# Fitting a minibinder to a DUF5615 protein

How does a small protein grip a surface that is partly oily and partly charged? The target here, a DUF5615 domain-containing protein from Phycisphaerae, offers a site where proline, alanine, leucine and valine lie beside aspartates and arginines. The nonpolar side chains call for a partner of matching shape, while the charged ones are costly to bury without compensation.

Target sequence (possibly one domain of the protein): MKVLLDENLPHDLRRLIVGRDCFTVAYMKWNGLTNGKLLATAADAGFDVMLTLDAGIEFQHDVRQLPLSVMIVRARTSDMDDLAPLVPAILQHLAKLEPRSVVKVS

Starting binder, 90 residues: QAFLAAGSPAARKRRNRERLVEGLEILFSVYPDEPDQQEVMAIFYFIFEVGGAEIISLSEERLARREGYSEEFVEKLREVLAEARRRLAQ

Here is the predicted structure of the unmutated complex.
């Protein structure tokens, strides 16, 4: 499973996405792409899911037409103090991830 | 002191504790059988750093009551708990 971390997630979160090939948008050099272009580009590169803090992505796209799955992490901030408590739930949902679906973790 | 409201620092800390307890339950229910215990222990480390003494105590209690954990999981988690206790005492 290949996991992409959106720009609004801290790089340190990558180390906690254990058991998966996890990459950041910055590492892929995809900074500044619009959400639609980012999703299409990530799907073409073989990514299965993008994690993001941007809840608006669900309302900006036809979820029936998503090129890969999107996990919306409902943390208050991008601080690891707010994200680390959610990591167990993130991993649990990744283990049962449906293709091209939207998953919300809170 | 400012009044506490939804989204205040104190309200955020309370919400994070609730999430930490839920996350801890997931970790103990799902990940004792994970083949790479070192990677799982990194998650426990972060949970204990954020959660402090209360989360550490809950974890010690859970570990003491649950049968069926692998020897490796128990040993590794005891090491992580001991380290978390040492850091808390600083």
């Amino acid at each position: 499973m290949k996991v992409l971390l959106d720009e609004n997630l801290p790089h340190d979160l990558r180390r906690l996405i254990v058991g998966r090939d996890c990459f950041t948008v910055a590492y892929m050099k995809w900074n500044g792409l619009t959400n639609g272009k980012l999703l299409a580009t990530a799907a073409d590169a073989g990514f299965d899911v993008m994690l993001t803090l941007d809840a608006g992505i669900e309302f900006q796209h036809d979820v029936r037409q998503l090129p890969l799955s999107v996990m919306i992490v409902r943390a208050r901030t991008s601080d690891m103090d707010d994200l680390a408590p959610l990591v167990p739930a993130i991993l649990q949902h990744l283990a049962k991830l449906e293709p091209r679906s939207v998953v919300k973790v809170s | 002191q400012a009044f506490l409201a939804a989204g205040s620092p104190a309200a955020r800390k309370r919400r994070n504790r609730e999430r930490l307890v839920e996350g801890l339950e997931i970790l103990f229910s799902v990940y004792p059988d994970e083949p790479d215990q070192q990677e799982v222990m990194a998650i426990f480390y972060f949970i204990f750093e954020v959660g402090g003494a209360e989360i550490i105590s809950l974890s010690e209690e859970r570990l003491a009551r649950r049968e069926g954990y692998s020897e490796e999981f128990v040993e590794k988690l005891r090491e992580v708990l001991a380290e978390a206790r040492r850091r808390l005492a600083q």

Every structure and outcome below comes from prediction, so the effects on binding are plausible estimates that nobody has measured.

The binder meets the target with two helices. On helix 2, Leu20, Ile26 and Leu27 lie along the target's Pro85, Pro88 and Ala89, while Arg12, Asn16 and Arg19 reach toward its charged residues. Helix 3 runs from Glu39, near the target's Val18 loop, to Val50, beside its Asp81.

In each round, a script mutates the reference, meaning the best design so far, and the variant is compared with it. Mutations always refer to the binder.

## The contact faces of helices 2 and 3

Round 1: what does L27I do on helix 2?

Result: Predicted affinity decreases. Leu27 rests against the target's Pro88, whereas the isoleucine variant cannot be placed on the target with confidence. The two side chains are isomers, so shape is the likely issue: isoleucine branches next to the backbone and may not reach the proline ring in the same way.

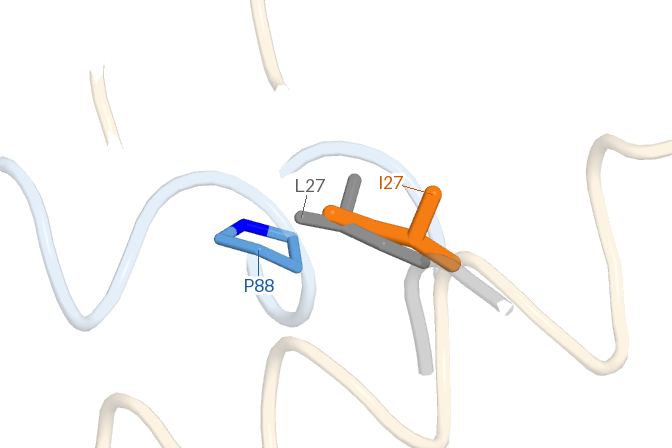
L27I beside the target's Pro88, with the old side chain in gray, the new one in orange and target residues in blue. Dashes in these pictures mark polar contacts in a single prediction; the text counts only contacts that most of the models share.

Round 2: how does E39K+I43L fare on helix 3?

Result: The calculation disfavors the pair. In the reference, Glu39 touches the target's Val18 and hydrogen-bonds to the backbone of Gly19, while Ile43 sits among the target's Val18, Val87 and Pro88. The variant has no reliable binding pose. A charge reversal and a change in branching arrive together, and this round cannot separate them.

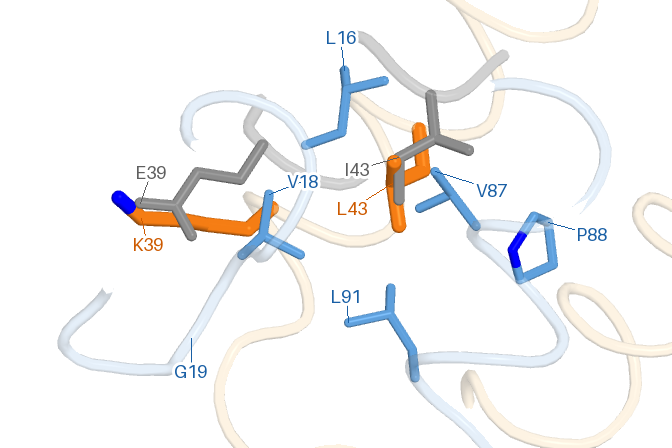
E39K+I43L with the target's Val18, Gly19, Val87 and Pro88.

Round 3: what about an aromatic ring, with L27F?

Result: This variant is predicted to bind worse. Aromatic rings often stack well on proline, yet replacing the leucine that meets the target's Pro88 leaves the binder's position uncertain. Together with round 1, this suggests that the spot needs leucine's shape as well as its hydrophobicity.

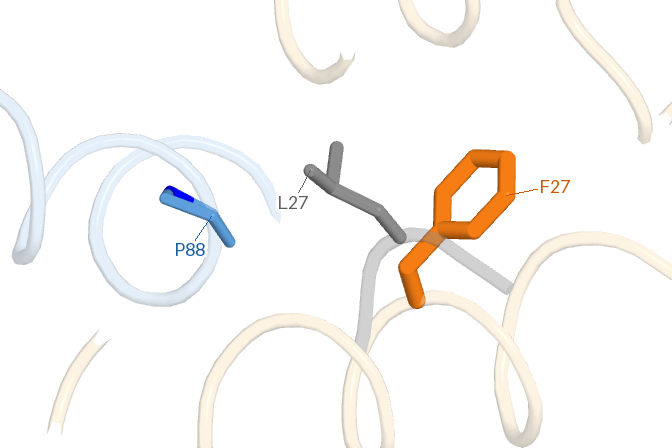
L27F next to the target's Pro88.

Round 4: what follows from R19Y on helix 2?

Result: The mutation is predicted to destabilize the complex. Arg19 lies against the target's Leu86 and hydrogen-bonds to the backbone of Arg74. With tyrosine there is no dependable pose to inspect, but a stiff, neutral ring may be a poor substitute for a flexible, positively charged chain here.

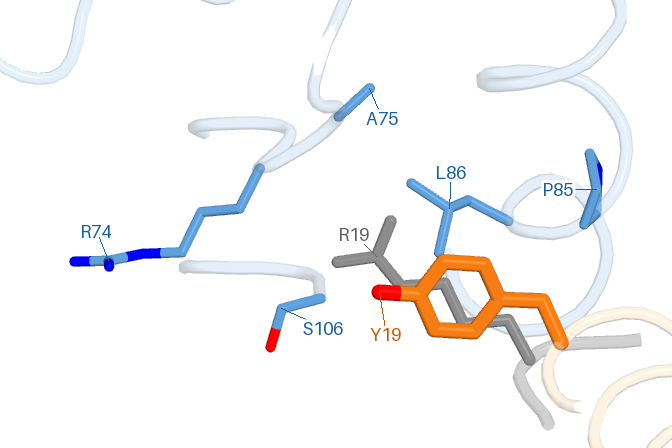
R19Y near the target's Arg74, Pro85 and Leu86.

Round 5: how does helix 3 respond to F46M?

Result: Predicted affinity increases, and F46M enters the reference. Phe46 touches the target's Leu16, Met80 and Ala84. Methionine keeps Leu16 and Ala84 and lets go of Met80, while the neighboring binder residue, Ile47, gains a contact with the target's Pro88. A slimmer, more flexible side chain plausibly lets the helix settle more comfortably.

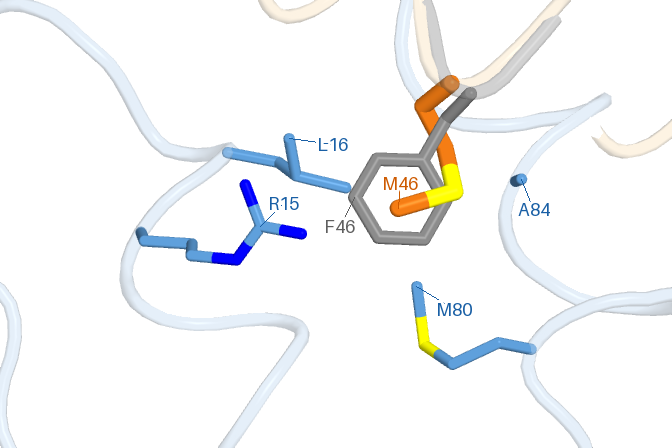
F46M among the target's Leu16, Met80 and Ala84.

## Around the Pro88 patch and Asp81

Round 6: what happens with I26T+V50Y, one mutation on each helix?

Result: The pair is predicted to bind far worse. Ile26 covers the target's Pro88, Ala89 and Gln92, and Val50 leans on its Asp81. No convincing complex emerges for the variant. Threonine brings a hydroxyl to a largely nonpolar contact and tyrosine adds considerable bulk, so either or both could be responsible.

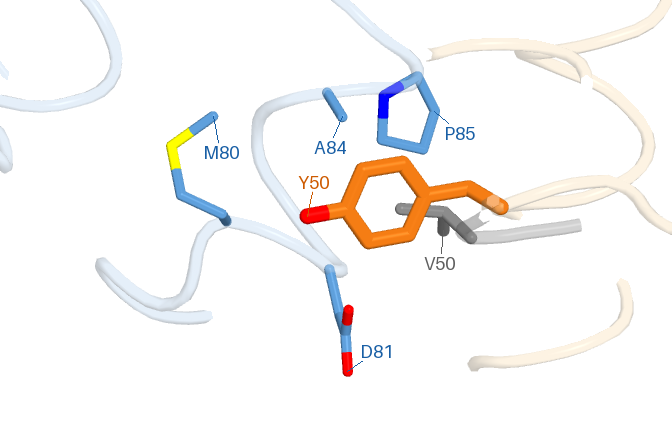
V50Y, one mutation of the pair, near the target's Met80, Asp81, Ala84 and Pro85.

Round 7: does M41R on helix 3 make a difference?

Result: The calculation strongly disfavors it. Met41 has no consistent contact with the target, yet the arginine variant lacks a trustworthy pose. The contacts do not explain this. One possibility is that methionine supports the binder's own fold.

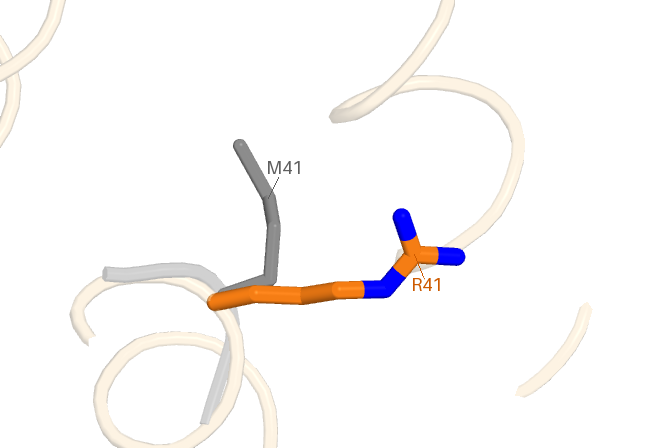
M41R, with no target residue close enough to be drawn.

Round 8: what does an extra methylene do in V50I?

Result: Predicted affinity falls. Valine's contact with the target's Asp81 gives way to glancing contacts with Met80, Asp81 and Ala84. Elsewhere, the binder's Arg12 leaves the like-charged Arg76 of the target and forms a salt bridge with its Asp79. That exchange looks attractive, but it apparently cannot make up for a poorer fit at position 50.

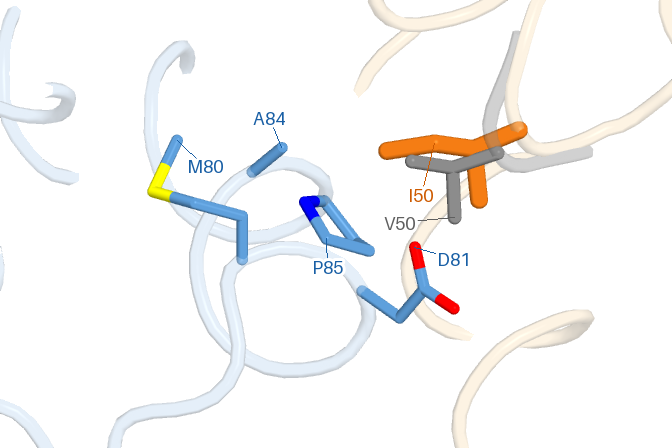
V50I beside the target's Met80, Asp81 and Ala84.

Round 9: how does L27I behave now that the reference carries Met46?

Result: It is predicted to destabilize the complex severely. Leu27 still meets the target's Pro88 in this reference, and isoleucine again leaves the docking unresolved. Seeing this in both backgrounds strengthens the case that branching matters here.

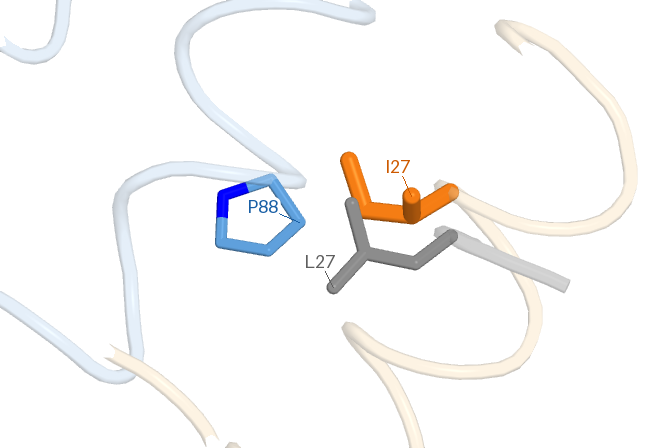
L27I and the target's Pro88, in the binder carrying Met46.

Round 10: what comes of I47K on helix 3?

Result: Predicted affinity drops sharply. Ile47 has been touching the target's Pro88 since round 5, and the lysine variant finds no well-defined pose. A proline ring offers nothing to compensate a charge, so exchanging a compact hydrocarbon for lysine is probably costly.

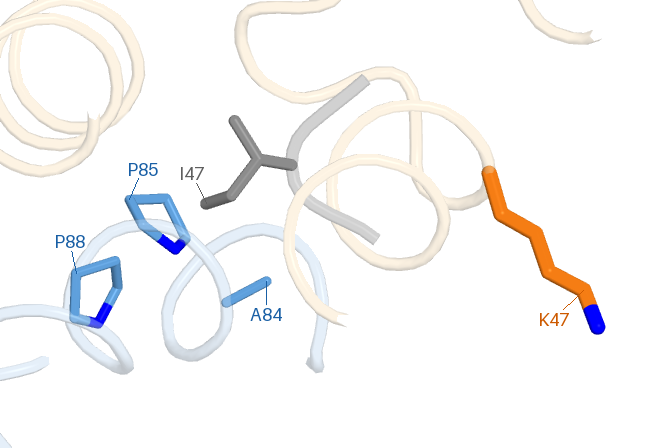
I47K laid onto the earlier design's pose, near the target's Ala84, Pro85 and Pro88.

Round 11: what is the effect of I26A on helix 2?

Result: The variant is predicted to bind much worse, and its placement becomes uncertain. Alanine suits helices, but its methyl group is unlikely to span the target's Pro88, Ala89 and Gln92 as isoleucine does. Lost nonpolar coverage would fit round 6 too, although threonine is never tested alone.

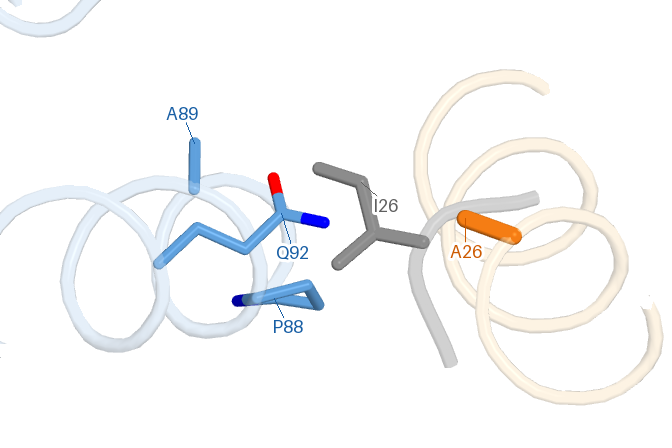
I26A opposite the target's Pro88, Ala89 and Gln92.

Round 12: how does a longer, unbranched side chain fare in V50M?

Result: The calculation disfavors it. Methionine keeps the contact with the target's Asp81 and extends to Ala84 and Pro85, while the binder's Arg12 no longer lies snugly against the target's Arg76. Touching more of the target does not guarantee a better design. Both isoleucine and methionine disturb Arg12, hinting that extra bulk at position 50 shifts the binder.

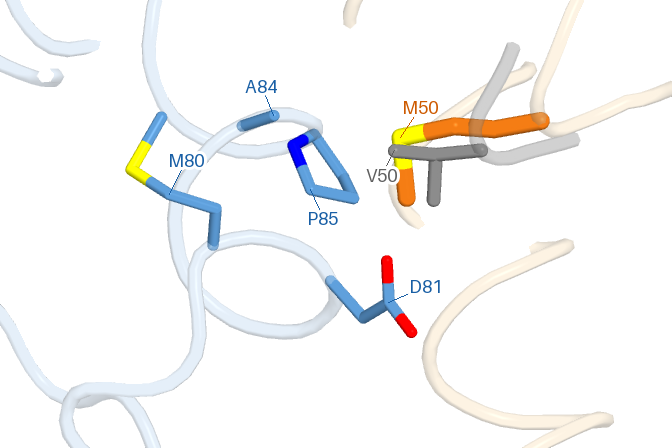
V50M with the target's Asp81, Ala84 and Pro85.

## Helix 3 and the Val18 loop

Round 13: what does E39K do by itself?

Result: Predicted affinity is essentially unchanged, and the reference keeps Glu39. Lysine still touches the target's Val18 but loses the hydrogen bond to Gly19. The binder's Glu34 picks up Val18, and its Ile43 moves from Val18 to the target's Leu16. This edge seems adaptable, which makes I43L the likelier cause of the loss in round 2, though the background differs.

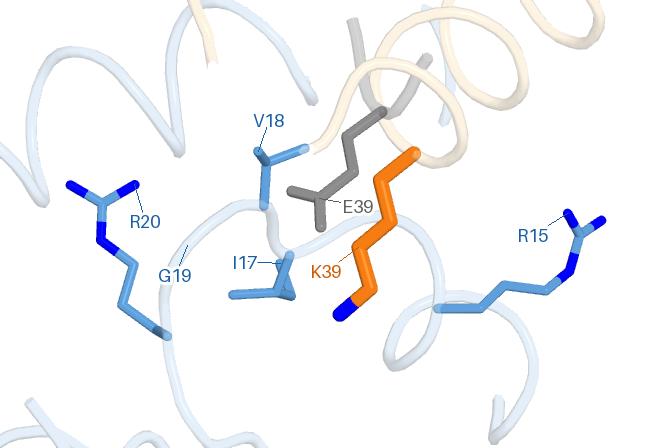
E39K beside the target's Val18 and Gly19.

Round 14: what about I47T, which keeps isoleucine's branch point?

Result: The calculation disfavors it heavily. Where Ile47 meets the target's Pro88, threonine yields no credible bound arrangement. It is smaller and more polar, so branching alone is not enough. As with lysine, the loss of a fully nonpolar contact is a reasonable explanation.

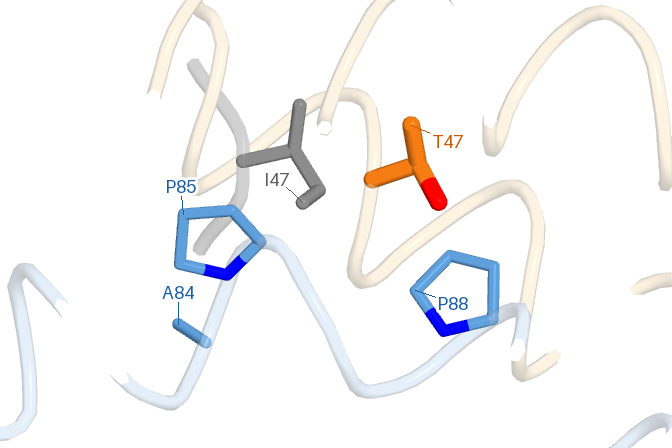
I47T near the target's Ala84, Pro85 and Pro88.

Round 15: how do the adjacent mutations M46Q+I47Y fare?

Result: Together they are predicted to destabilize the complex greatly. Met46 contacts the target's Leu16 and Ala84, Ile47 contacts its Pro88, and the variant cannot be docked reliably. Glutamine brings an amide to a nonpolar surface and tyrosine may crowd the proline, but their individual costs are unknown.

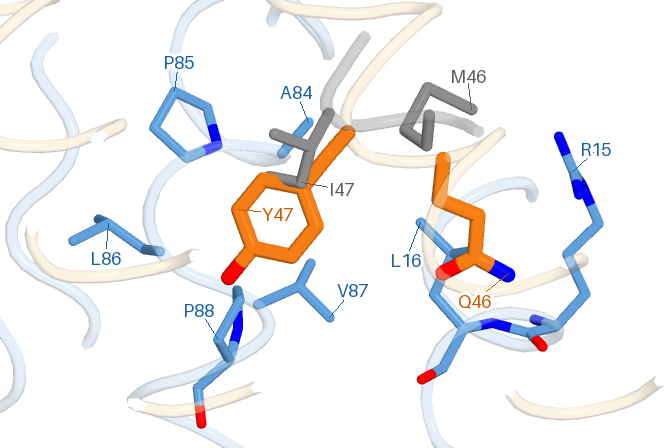
M46Q+I47Y laid onto the earlier design's pose, with the target's Leu16, Ala84 and Pro88.

## The polar residues of helix 2

Round 16: what changes with D33S?

Result: The variant is predicted to bind about as well as the reference, which keeps Asp33. Neither aspartate nor serine makes a lasting contact with the target, so removing this charge seems to matter little.

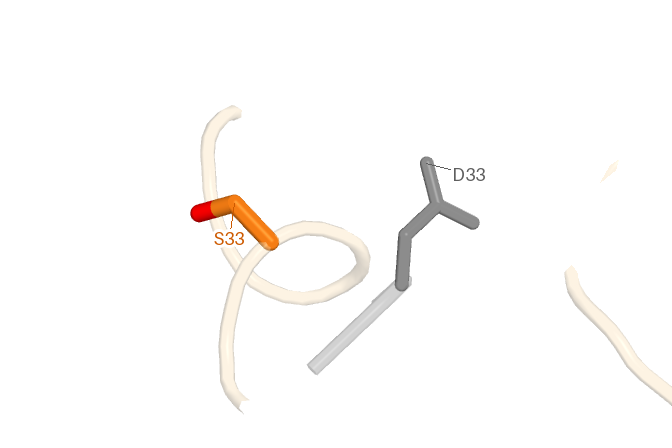
D33S with the old binder laid onto the new pose, and no target residue near enough to be drawn.

Round 17: what does N16R bring?

Result: It is predicted to stabilize the complex and is carried forward. The binder's Asn16 hydrogen-bonds to the target's Asp82. Arginine turns that into a salt bridge and also lies along the target's Asp81. A long, positively charged side chain is a natural match for these neighboring acids, which probably accounts for the gain.

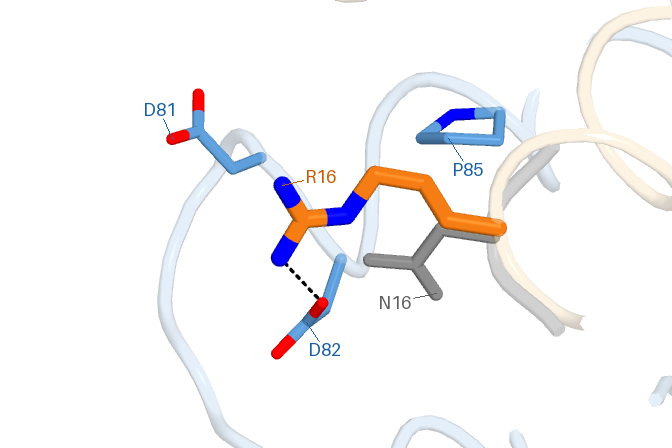
N16R facing the target's Asp81, Asp82 and Pro85.

Round 18: what happens when R19K+D33S is added?

Result: The calculation favors the pair, and both mutations join the reference. Lys19 keeps the contact with the target's Leu86 but gives up the hydrogen bond to the Arg74 backbone, while Ser33 stays clear of the target. Since D33S alone was neutral in the previous reference, R19K is the likelier contributor. The contacts do not explain the gain, but they suggest that the hydrogen bond is dispensable and that tyrosine's trouble in round 4 lay in its shape or lack of charge.

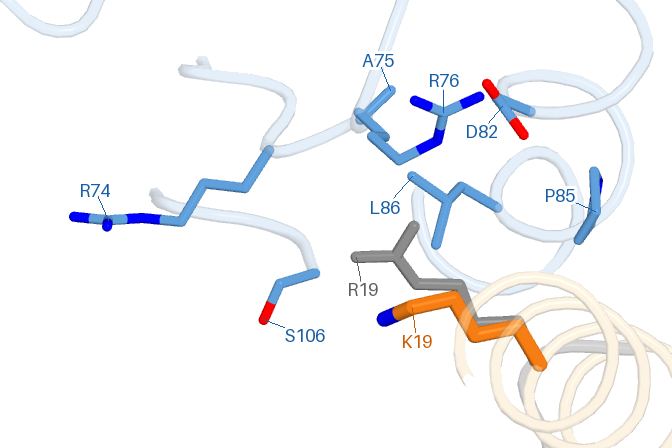
R19K, one mutation of the pair, near the target's Arg74, Arg76 and Leu86.

## The Val87 patch

Round 19: what does trimming a carbon do in I43V?

Result: The variant is predicted to bind better and becomes the reference. Ile43 touches the target's Val18, Val87 and Pro88, whereas valine keeps Val87 and trades the others for Leu16. A smaller side chain with the same branch point may seat helix 3 more easily. That would also fit round 2, where leucine moves the bulk farther from the backbone.

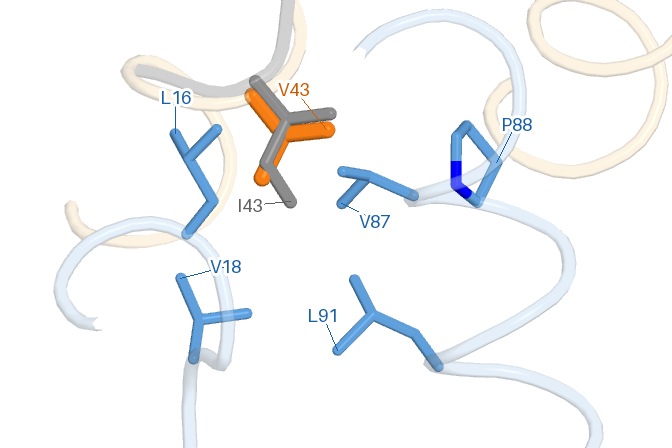
I43V among the target's Leu16, Val18, Val87 and Pro88.

## What this target wants from a binder

The best design carries N16R+R19K+D33S+I43V+F46M. It is predicted to bind far better than the starting binder, and its interface is modelled with confidence.

Final sequence: QAFLAAGSPAARKRRRREKLVEGLEILFSVYPSEPDQQEVMAVFYMIFEVGGAEIISLSEERLARREGYSEEFVEKLREVLAEARRRLAQ

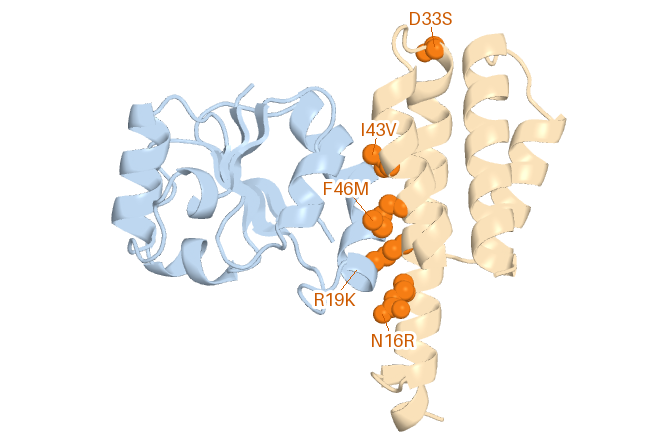
The whole final complex, with the target in pale blue, the binder in pale orange and the side chains that differ from the start as orange spheres.

The predictions favor a closely fitted aliphatic cover for the target's Pro88, supplied by the binder's Ile26, Leu27 and Ile47. They disfavor shrinking position 26 to alanine, reshaping position 27 to isoleucine or phenylalanine, and putting lysine or threonine at position 47.

Along the rest of helix 3, they favor modest nonpolar side chains: valine at 43 against the target's Leu16 and Val87, flexible methionine at 46 against its Leu16 and Ala84, and valine at 50 beside its Asp81. Larger residues at position 50 fare worse, even when they reach more of the target.

At the charged edge, the predictions favor arginine at binder position 16, paired with the target's Asp82, and probably lysine at 19, lying against its Leu86. Binder positions 33 and 39 tolerate the changes in charge tried there. The substitutions to avoid are chiefly those that bring polarity or extra bulk to the nonpolar center, along with tyrosine at 19 and arginine at 41, a position that matters in the calculation despite having no steady hold on the target.